Engineer: The target is an SRPBCC family protein from Chloroflexota: MIGWYLGHSEGSYNGVIGPEYGIFINAGPTAVYDYLADFTKHGEWSEGLNIEAVSEGPTEVGSEFKSVGKQFGKDVANDIKVIEAQRPLRLAFVASADGTDFLQEIDLSESGGGTRLQRRLSFDANPLLKIIFGLVIGPFFAGPTMNKALRNFKAKLEES

The starting minibinder is: LKELFDSLSDDEQDEVYRKIRKRFIKIFKRLYDKYGPKLKSLLSKIKALLIYFDPDAQAVFDQ

Predicted complex (target, then binder):
């Protein structure tokens, strides 16, 4: 698991390039980062998530969380481990679901008094899975779901 | 068709996507149940992606 990410991070791994999703938020980068980095609040903007902290304290490299579905009583969920936490500009974590690891990288930049958020998803895929992702999963699952979540995230931050 | 879709509100577009995902997940589950043991690596990764991006997908696979 971590070996795959270390190879990918260093650019020596023959791995997958993931899609990117972006949004502008009319709030400062620290406020955006702090809300994003509180994984226990992800259910407020990402439908169907209920995330519990496994480690205590503020979010930092090595912080662990566990998400469960819609409180269905299942033990299957995303295990989340933070691998980068550079407040207020960068957060990266690995989410493991059903035996597959997904790297989430979020970069924030100040823009016009607000924040540009860029989110990249990466995972290991062979060429056939890349084709299926490009034709089906990306357009109908990943894009709509991540964009809806980002719209809700923006709305939550701009309400206050 | 694209022009009609683009005229929908965000909520209406989200509902169209939800209907498409639901149909695809049901079809994929049949494929997964039939060929999962033989195509384990690919189908398991597709299943994980569907579950990761659709909060209702896990319930279909738990049936």
């Amino acid at each position: 698991m971590i070996g795959w990410y270390l190879g990918h991070s260093e650019g020596s791994y023959n791995g997958v390039i993931g899609p990117e999703y972006g949004i502008f938020i009319n709030a400062g980068p620290t406020a955006v980062y702090d809300y994003l980095a509180d994984f226990t609040k992800h259910g407020e903007w990402s439908e169907g998530l209920n995330i519990e902290a496994v480690s205590e304290g503020p979010t930092e490299v090595g912080s662990e969380f566990k998400s469960v579905g819609k409180q269905f009583g299942k033990d299957v969920a995303n295990d989340i481990k933070v691998i980068e936490a550079q407040r207020p500009l960068r957060l990266a974590f690995v989410a493991s679901a059903d035996g597959t690891d997904f790297l989430q990288e979020i970069d924030l930049s100040e823009s016009g008094g607000g924040t540009r958020l860029q989110r990249r998803l990466s995972f290991d895929a062979n060429p056939l899975l890349k084709i299926i992702f490009g034709l089906v999963i990306g357009p109908f699952f990943a894009g709509p779901t991540m964009n809806k979540a980002l719209r809700n995230f923006k709305a939550k931050l701009e309400e206050s | 068709l694209k022009e009609l879709f683009d005229s929908l509100s965000d909520d209406e577009q989200d509902e169209v996507y939800r209907k498409i995902r639901k149909r695809f997940i049901k079809i994929f589950k049949r494929l997964y149940d039939k060929y999962g043991p033989k195509l384990k690596s690919l189908l398991s990764k597709i299943k994980a992606l569907l579950i990761y991006f659709d909060p209702d997908a896990q319930a279909v696979f738990d049936q």

How does it sit?

Analyst: All structures and outcomes here are computed predictions, with no assay behind them. Binder helix 2 lies along target Phe140 and Phe141, with its Asp10 and Asp14 pairing with target Arg151. Helix 3 runs from target Leu128 and Leu129 across Phe102 and Phe123 to Leu121 and Met146. Helix 4 meets charged target residues.

Engineer: With that as the template, what about p.Ile46Val and p.Ala59Gly?

Analyst: Binder Ile46 in helix 3 grazes target Leu129, Ile132 and Ile137, while Ala59 in helix 4 has no stable contact. The mutant ranks about level, so the template stays. Val46 rests on target Ile132 and Gly59 brushes Phe72, suggesting that little packing is sacrificed.

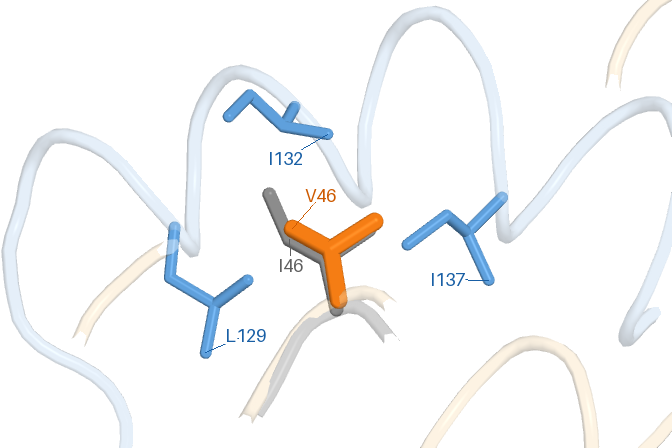
The p.Ile46Val site, with the old side chain gray, the new one orange, and target Leu129, Ile132 and Ile137 blue. In every panel, a dashed line is a polar contact in that particular model; the text counts only contacts that most of the models share.

Engineer: What does p.Leu49Tyr do?

Analyst: Binder Leu49 in helix 3 sits against target Phe102, Phe123, Leu129 and Ile137. This mutant ranks higher and becomes the template. Tyr49 keeps those partners and hydrogen-bonds to the backbone of target Asp124. Its ring probably suits the hydrophobic surroundings while its hydroxyl adds a polar anchor.

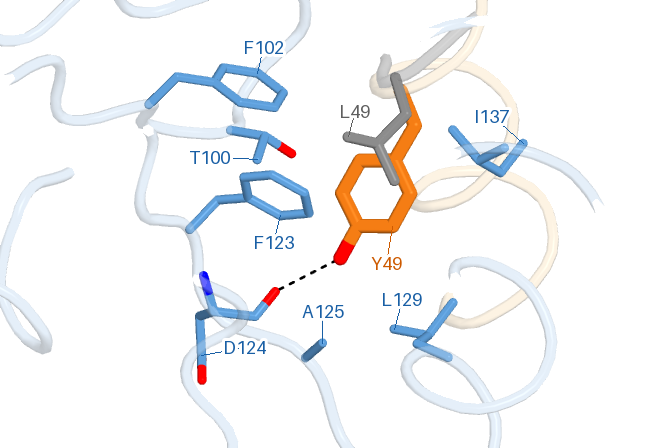
The p.Leu49Tyr site among target Phe102, Phe123, Asp124, Leu129 and Ile137.

Engineer: And p.Ile25Thr with p.Leu50Asn?

Analyst: Binder Ile25 in helix 2 and Leu50 in helix 3 both touch target Phe141, and Leu50 also meets Ile137. The mutant is a far poorer predicted binder and is dropped. It cannot be placed reliably, so its contacts are unknown. Polar groups on a hydrophobic patch may be the cause, though neither replacement is isolated here.

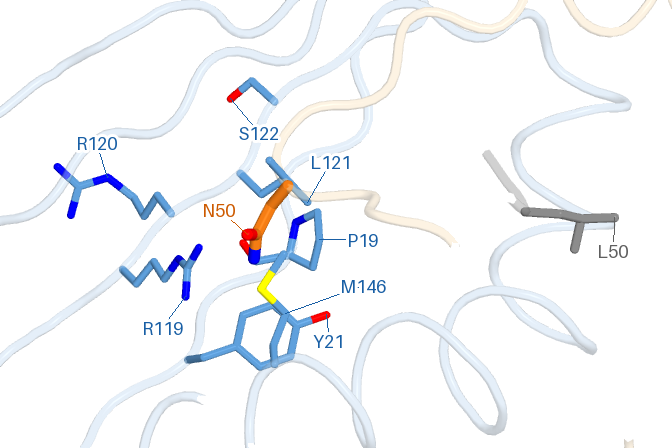
The p.Leu50Asn replacement overlaid on the template's pose, near target Arg119, Leu121 and Met146.

Engineer: How about p.Phe24Leu with p.Lys40Pro?

Analyst: Binder Phe24 in helix 2 contacts target Val136 and Phe141, while Lys40 in helix 3 has no lasting partner. The predicted effect is positive, and both are carried forward. Leu24 lies against target Phe140 and Phe141, Pro40 stays off the interface, and binder Lys47 loses a salt bridge to target Asp98. Leucine may fit the rings better, or proline may settle the start of helix 3.

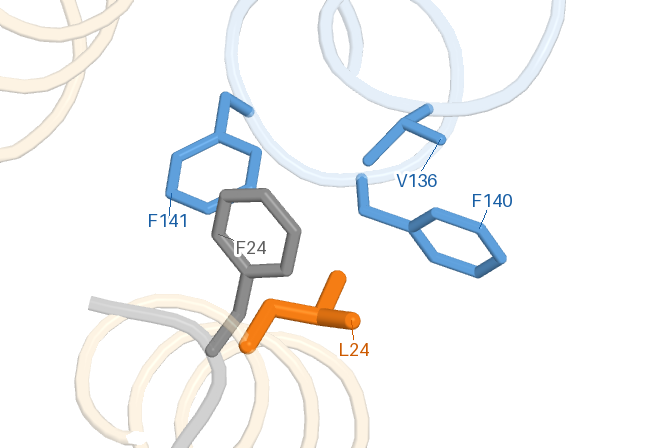
The p.Phe24Leu site beside target Val136, Phe140 and Phe141.

Engineer: What comes of p.Ile27Phe and p.Ser41Asp?

Analyst: Neither binder residue, in helices 2 and 3 respectively, steadily touches the target. The mutant is a better predicted binder and becomes the template. The new side chains also lack target partners, but binder Lys47 regains target Asp98 and binder Tyr52 reaches target Leu121. The benefit may be indirect, through the binder's fold, and cannot be assigned to either replacement.

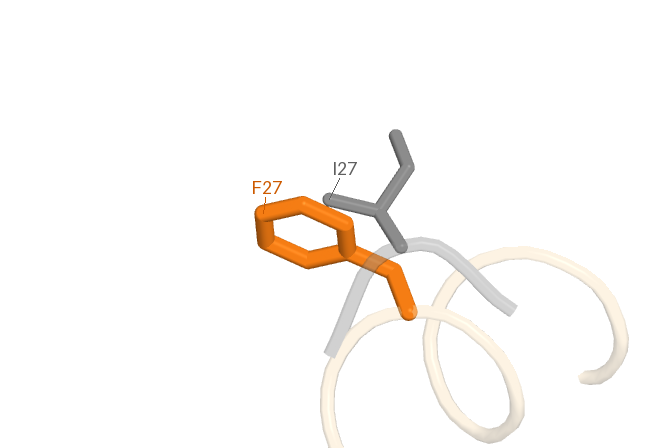
The p.Ile27Phe site, with no target residue near enough to draw.

Engineer: What about p.Ile46Lys?

Analyst: Binder Ile46 now rests on target Leu129 and Ile132. The mutant ranks far lower and is discarded. No dependable binding arrangement emerges. Since valine is tolerated here, the likely problem is a charge among hydrocarbon side chains.

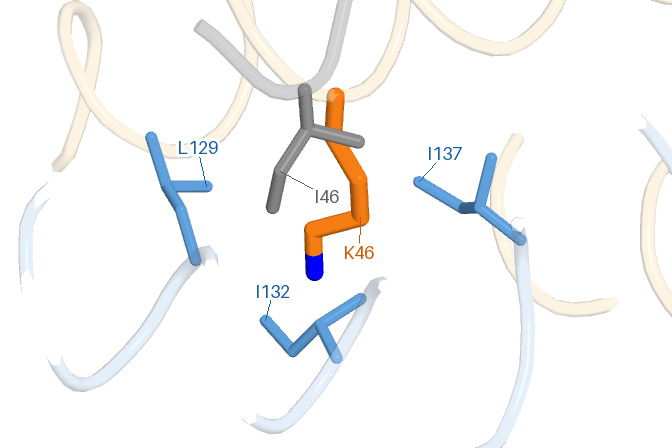
The p.Ile46Lys site with target Leu129, Ile132 and Ile137.

Engineer: And p.Asp6Phe together with p.Phe53Tyr?

Analyst: Binder Asp6 in helix 1 is off the interface. Phe53 in helix 3 nestles among target Leu121, Phe133, Ile137, Phe141, Ala142 and Met146, its backbone hydrogen-bonded to Thr145. The pair is predicted to be very harmful and is not kept. Phe6 finds no partner, while Tyr53 keeps the packing but loses the hydrogen bond. This pocket may resist a hydroxyl, though Phe6 could contribute.

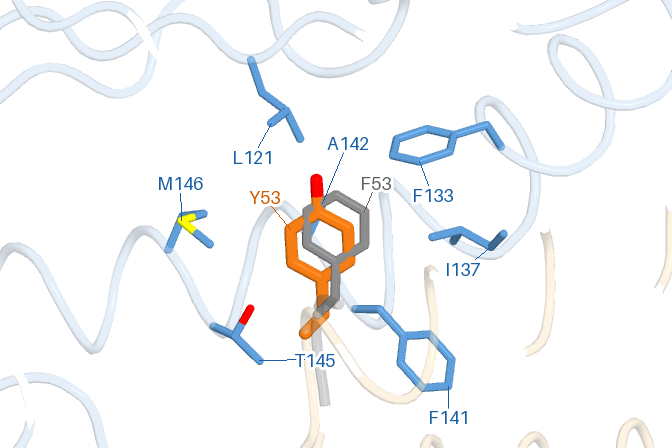
The p.Phe53Tyr site among target Leu121, Phe133, Phe141, Thr145 and Met146.

Engineer: How does p.Leu50Val fare?

Analyst: Binder Leu50 touches target Ile137 and Phe141. The replacement is predicted to be harmless, leaving the template unchanged. Val50 retains only Phe141, but binder Phe28 picks up target Ile137, perhaps compensating for the shorter side chain.

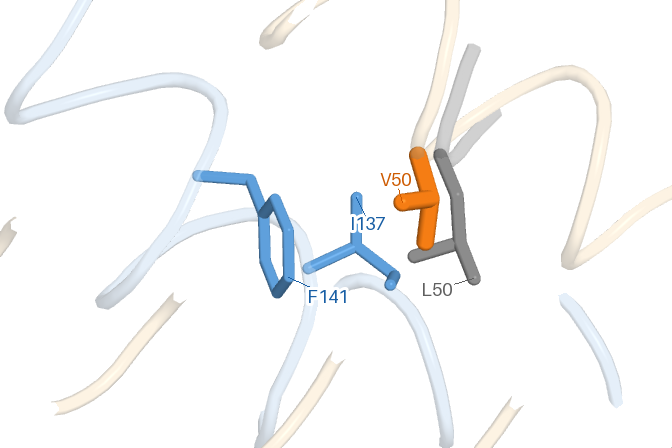
The p.Leu50Val site beside target Ile137 and Phe141.

Engineer: What happens with p.Phe5Ile and p.Tyr17Ile?

Analyst: Binder Phe5 in helix 1 has no persistent target contact, while Tyr17 in helix 2 covers target Phe140 and Pro144. The mutant ranks lower and is set aside. Ile5 remains unengaged, Ile17 keeps only Pro144, and binder Asp14 switches its salt bridge from target Arg151 to Lys148. Lost ring packing may matter, as may a change in the fold from Ile5.

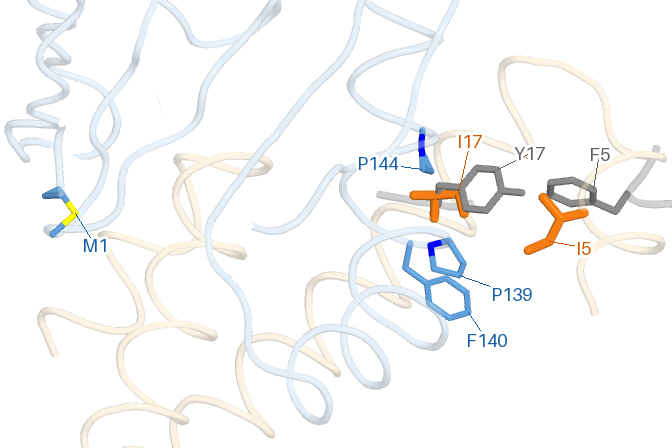
The p.Tyr17Ile and p.Phe5Ile sites with target Pro139, Phe140 and Pro144.

Engineer: And p.Lys45Ile with p.Ile51Arg?

Analyst: In binder helix 3, Lys45 leans on target Leu129 and Ile51 has no regular partner. The predicted effect is strongly negative, so the template stands. Ile45 keeps Leu129, while Arg51 meets target Val76 and pairs with Asp98. Binder Lys47 loses Asp98, and Tyr49 loses target Leu129. The new salt bridge may merely displace an existing one, but the cause is uncertain.

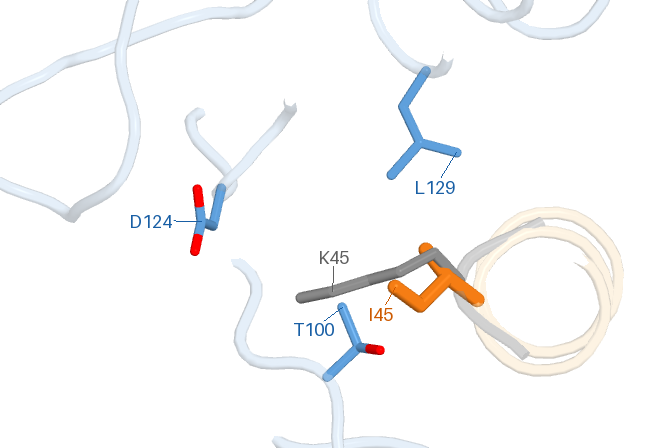
The p.Lys45Ile site near target Thr100, Asp124 and Leu129.

Engineer: What does p.Tyr52Met change?

Analyst: Binder Tyr52 in helix 3 touches target Phe102 and Leu121 and hydrogen-bonds to Gln104. The ranking hardly moves, and tyrosine stays. Met52 holds only Phe102, suggesting that hydrophobic contact there suffices without the hydrogen bond.

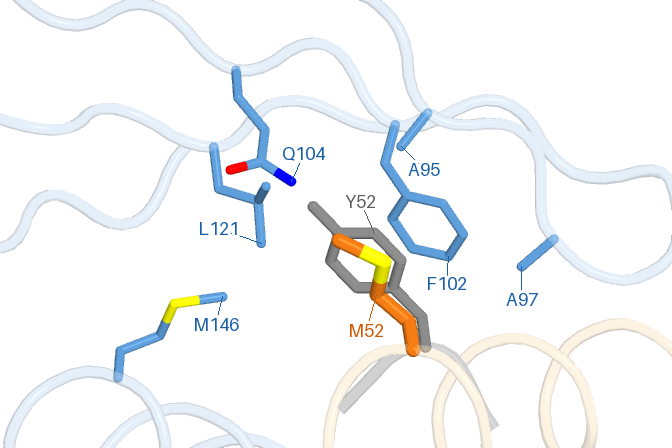
The p.Tyr52Met site with target Phe102, Gln104 and Leu121.

Engineer: What about p.Lys47Gly?

Analyst: Binder Lys47 in helix 3 forms the salt bridge with target Asp98. This is a much poorer predicted binder, so lysine remains. Gly47 has no stable contact. Other mutants lose that bridge without penalty, so glycine's tendency to loosen a helix is the likelier explanation.

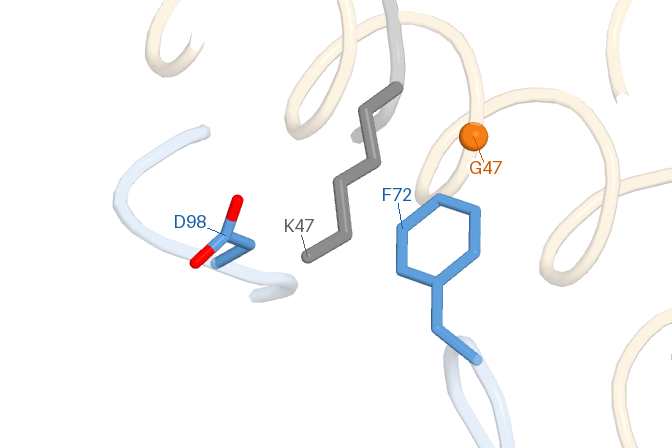
The p.Lys47Gly site near target Phe72 and Asp98.

Engineer: How about p.Ile25Thr paired with p.Asp56Glu?

Analyst: Binder Ile25 rests on target Phe141, and Asp56 in helix 4 has no steady partner in this template. The predicted effect is neutral, and neither is adopted. Thr25 only skims Phe141, and Glu56 approaches the like-charged target Glu47. Threonine seems tolerable, which points to p.Leu50Asn, alone or in combination, as the trouble in the earlier pair.

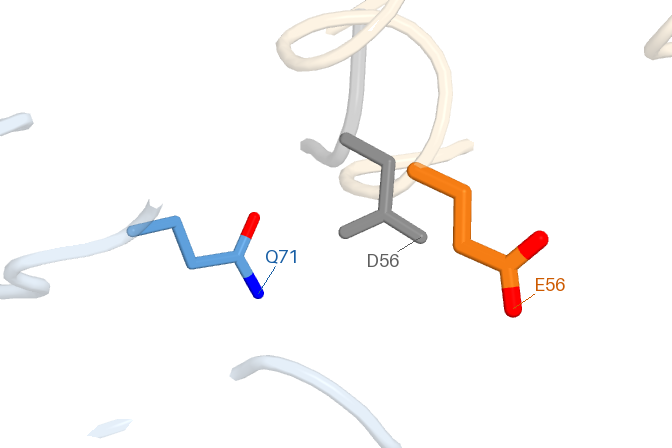
The p.Asp56Glu site beside target Gln71.

Engineer: And p.Asp10Leu?

Analyst: Binder Asp10 in helix 2 lies against target Arg151 and forms a salt bridge with it. The mutant ranks alongside the template, which stays. Leu10 still touches Arg151, and binder Asp14 still pairs with it, which may make the lost charge dispensable.

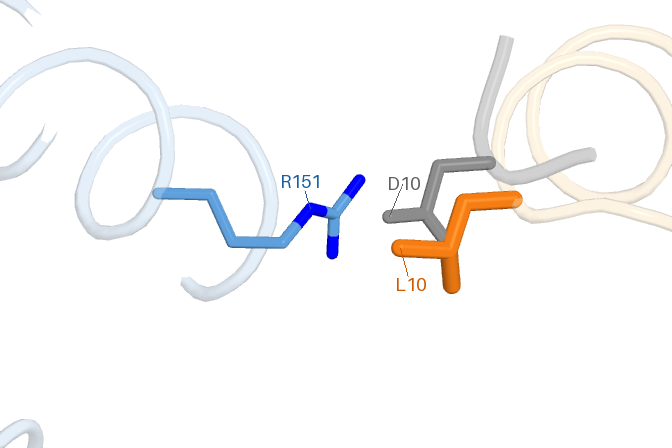
The p.Asp10Leu site beside target Arg151.

Engineer: What follows from p.Tyr17Met with p.Leu42Tyr?

Analyst: Binder Tyr17 covers target Phe140 and Pro144, and Leu42 in helix 3 meets target Leu128 and Leu129. Together the replacements are predicted to be harmful and are left out. Both new residues keep those partners, and Tyr42 adds target Asn126, so the contacts do not readily explain the drop. Both mutants lacking Tyr17 rank lower, hinting that its ring matters, but neither isolates it.

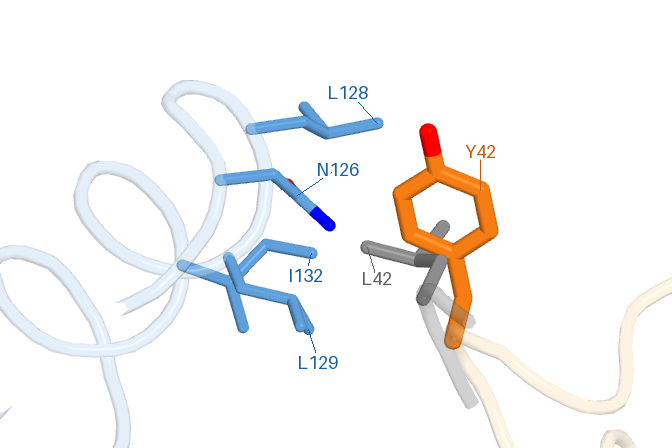
The p.Leu42Tyr site with target Asn126, Leu128, Leu129 and Ile132.

Engineer: What about p.Phe53His and p.Asp62Arg?

Analyst: Binder Phe53 fills its hydrophobic pocket, while Asp62 in helix 4 grazes target Lys74. The mutant ranks far lower and is dropped. His53 only brushes target Glu47, Gln104 and Thr145, Arg62 lies against target Lys74, and binder Tyr49 loses its hydrogen bond. Histidine is probably too polar for the pocket, although placing arginine beside lysine could also hurt.

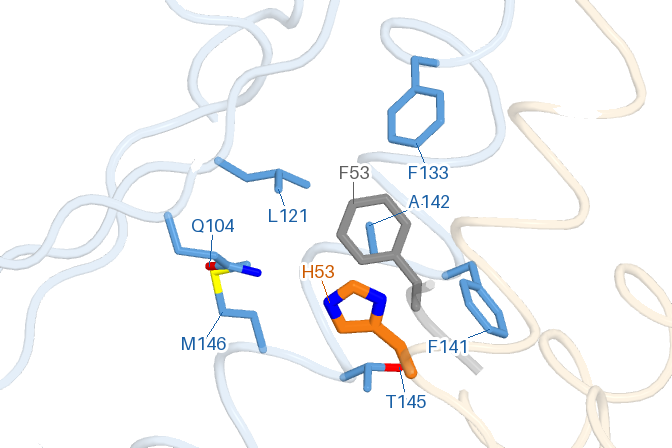
The p.Phe53His site among target Gln104, Leu121, Phe141, Thr145 and Met146.

Engineer: How does p.Ile25Trp do?

Analyst: Binder Ile25 contacts target Phe141. The predicted effect is strongly negative, so isoleucine stays. Trp25 still touches Phe141, but binder Arg21, Lys47 and Tyr52 lose target Thr145, Asp98 and Leu121 respectively. With the smaller threonine tolerated, excess bulk is a plausible cause.

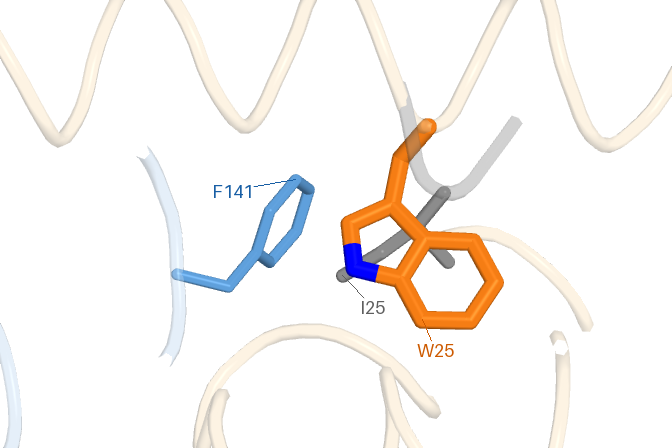
The p.Ile25Trp site against target Phe141.

Engineer: And p.Gln58Thr?

Analyst: Binder Gln58 in helix 4 touches target Val76. The replacement is predicted to be harmless but is not adopted. Thr58 has no lasting target contact, so that interaction probably contributes little.

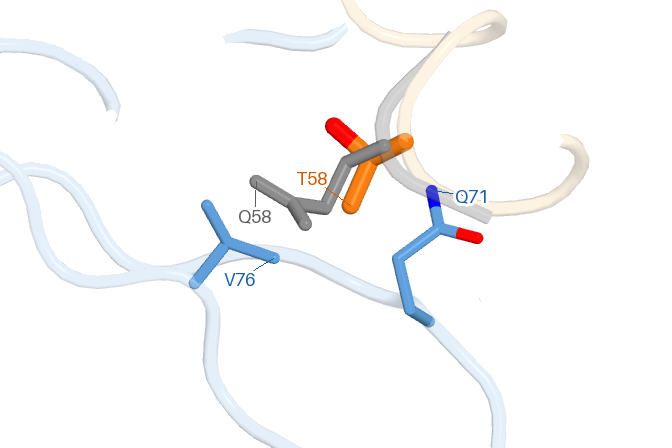
The p.Gln58Thr site near target Gln71 and Val76.

Engineer: Which design is best overall?

Analyst: The template carrying p.Phe24Leu, p.Ile27Phe, p.Lys40Pro, p.Ser41Asp and p.Leu49Tyr ranks far higher than the start, and its interface is confidently predicted: LKELFDSLSDDEQDEVYRKIRKRLIKFFKRLYDKYGPKLPDLLSKIKAYLIYFDPDAQAVFDQ

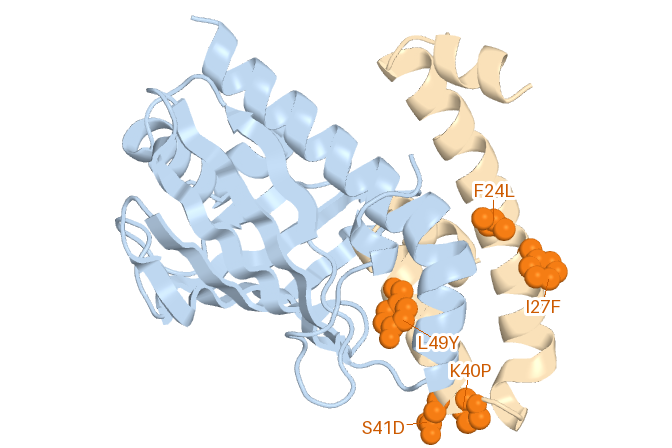
The final complex, with the target pale blue, the binder pale orange, and side chains differing from the start as orange spheres.

Engineer: What does this target want from a binder?

Analyst: The predictions favor hydrophobic faces on helices 2 and 3, covering target Leu129, Ile137, Phe140 and Phe141. On the binder, they favor Phe53 in the pocket and Tyr49 reaching the backbone of target Asp124, the only gain traced to a single replacement. Binder positions 46 and 50 suit aliphatic side chains, 25 a modestly sized one, and 17 probably an aromatic ring. Leu24 with Pro40, and Phe27 with Asp41, are supported only as pairs.

The predictions disfavor lysine at binder position 46, tryptophan at 25 and glycine at 47. Paired replacements also argue, less certainly, against more polar residues at 50 and 53, and against combining Ile45 with Arg51. Positions 10, 52, 56, 58 and 59 appear more forgiving.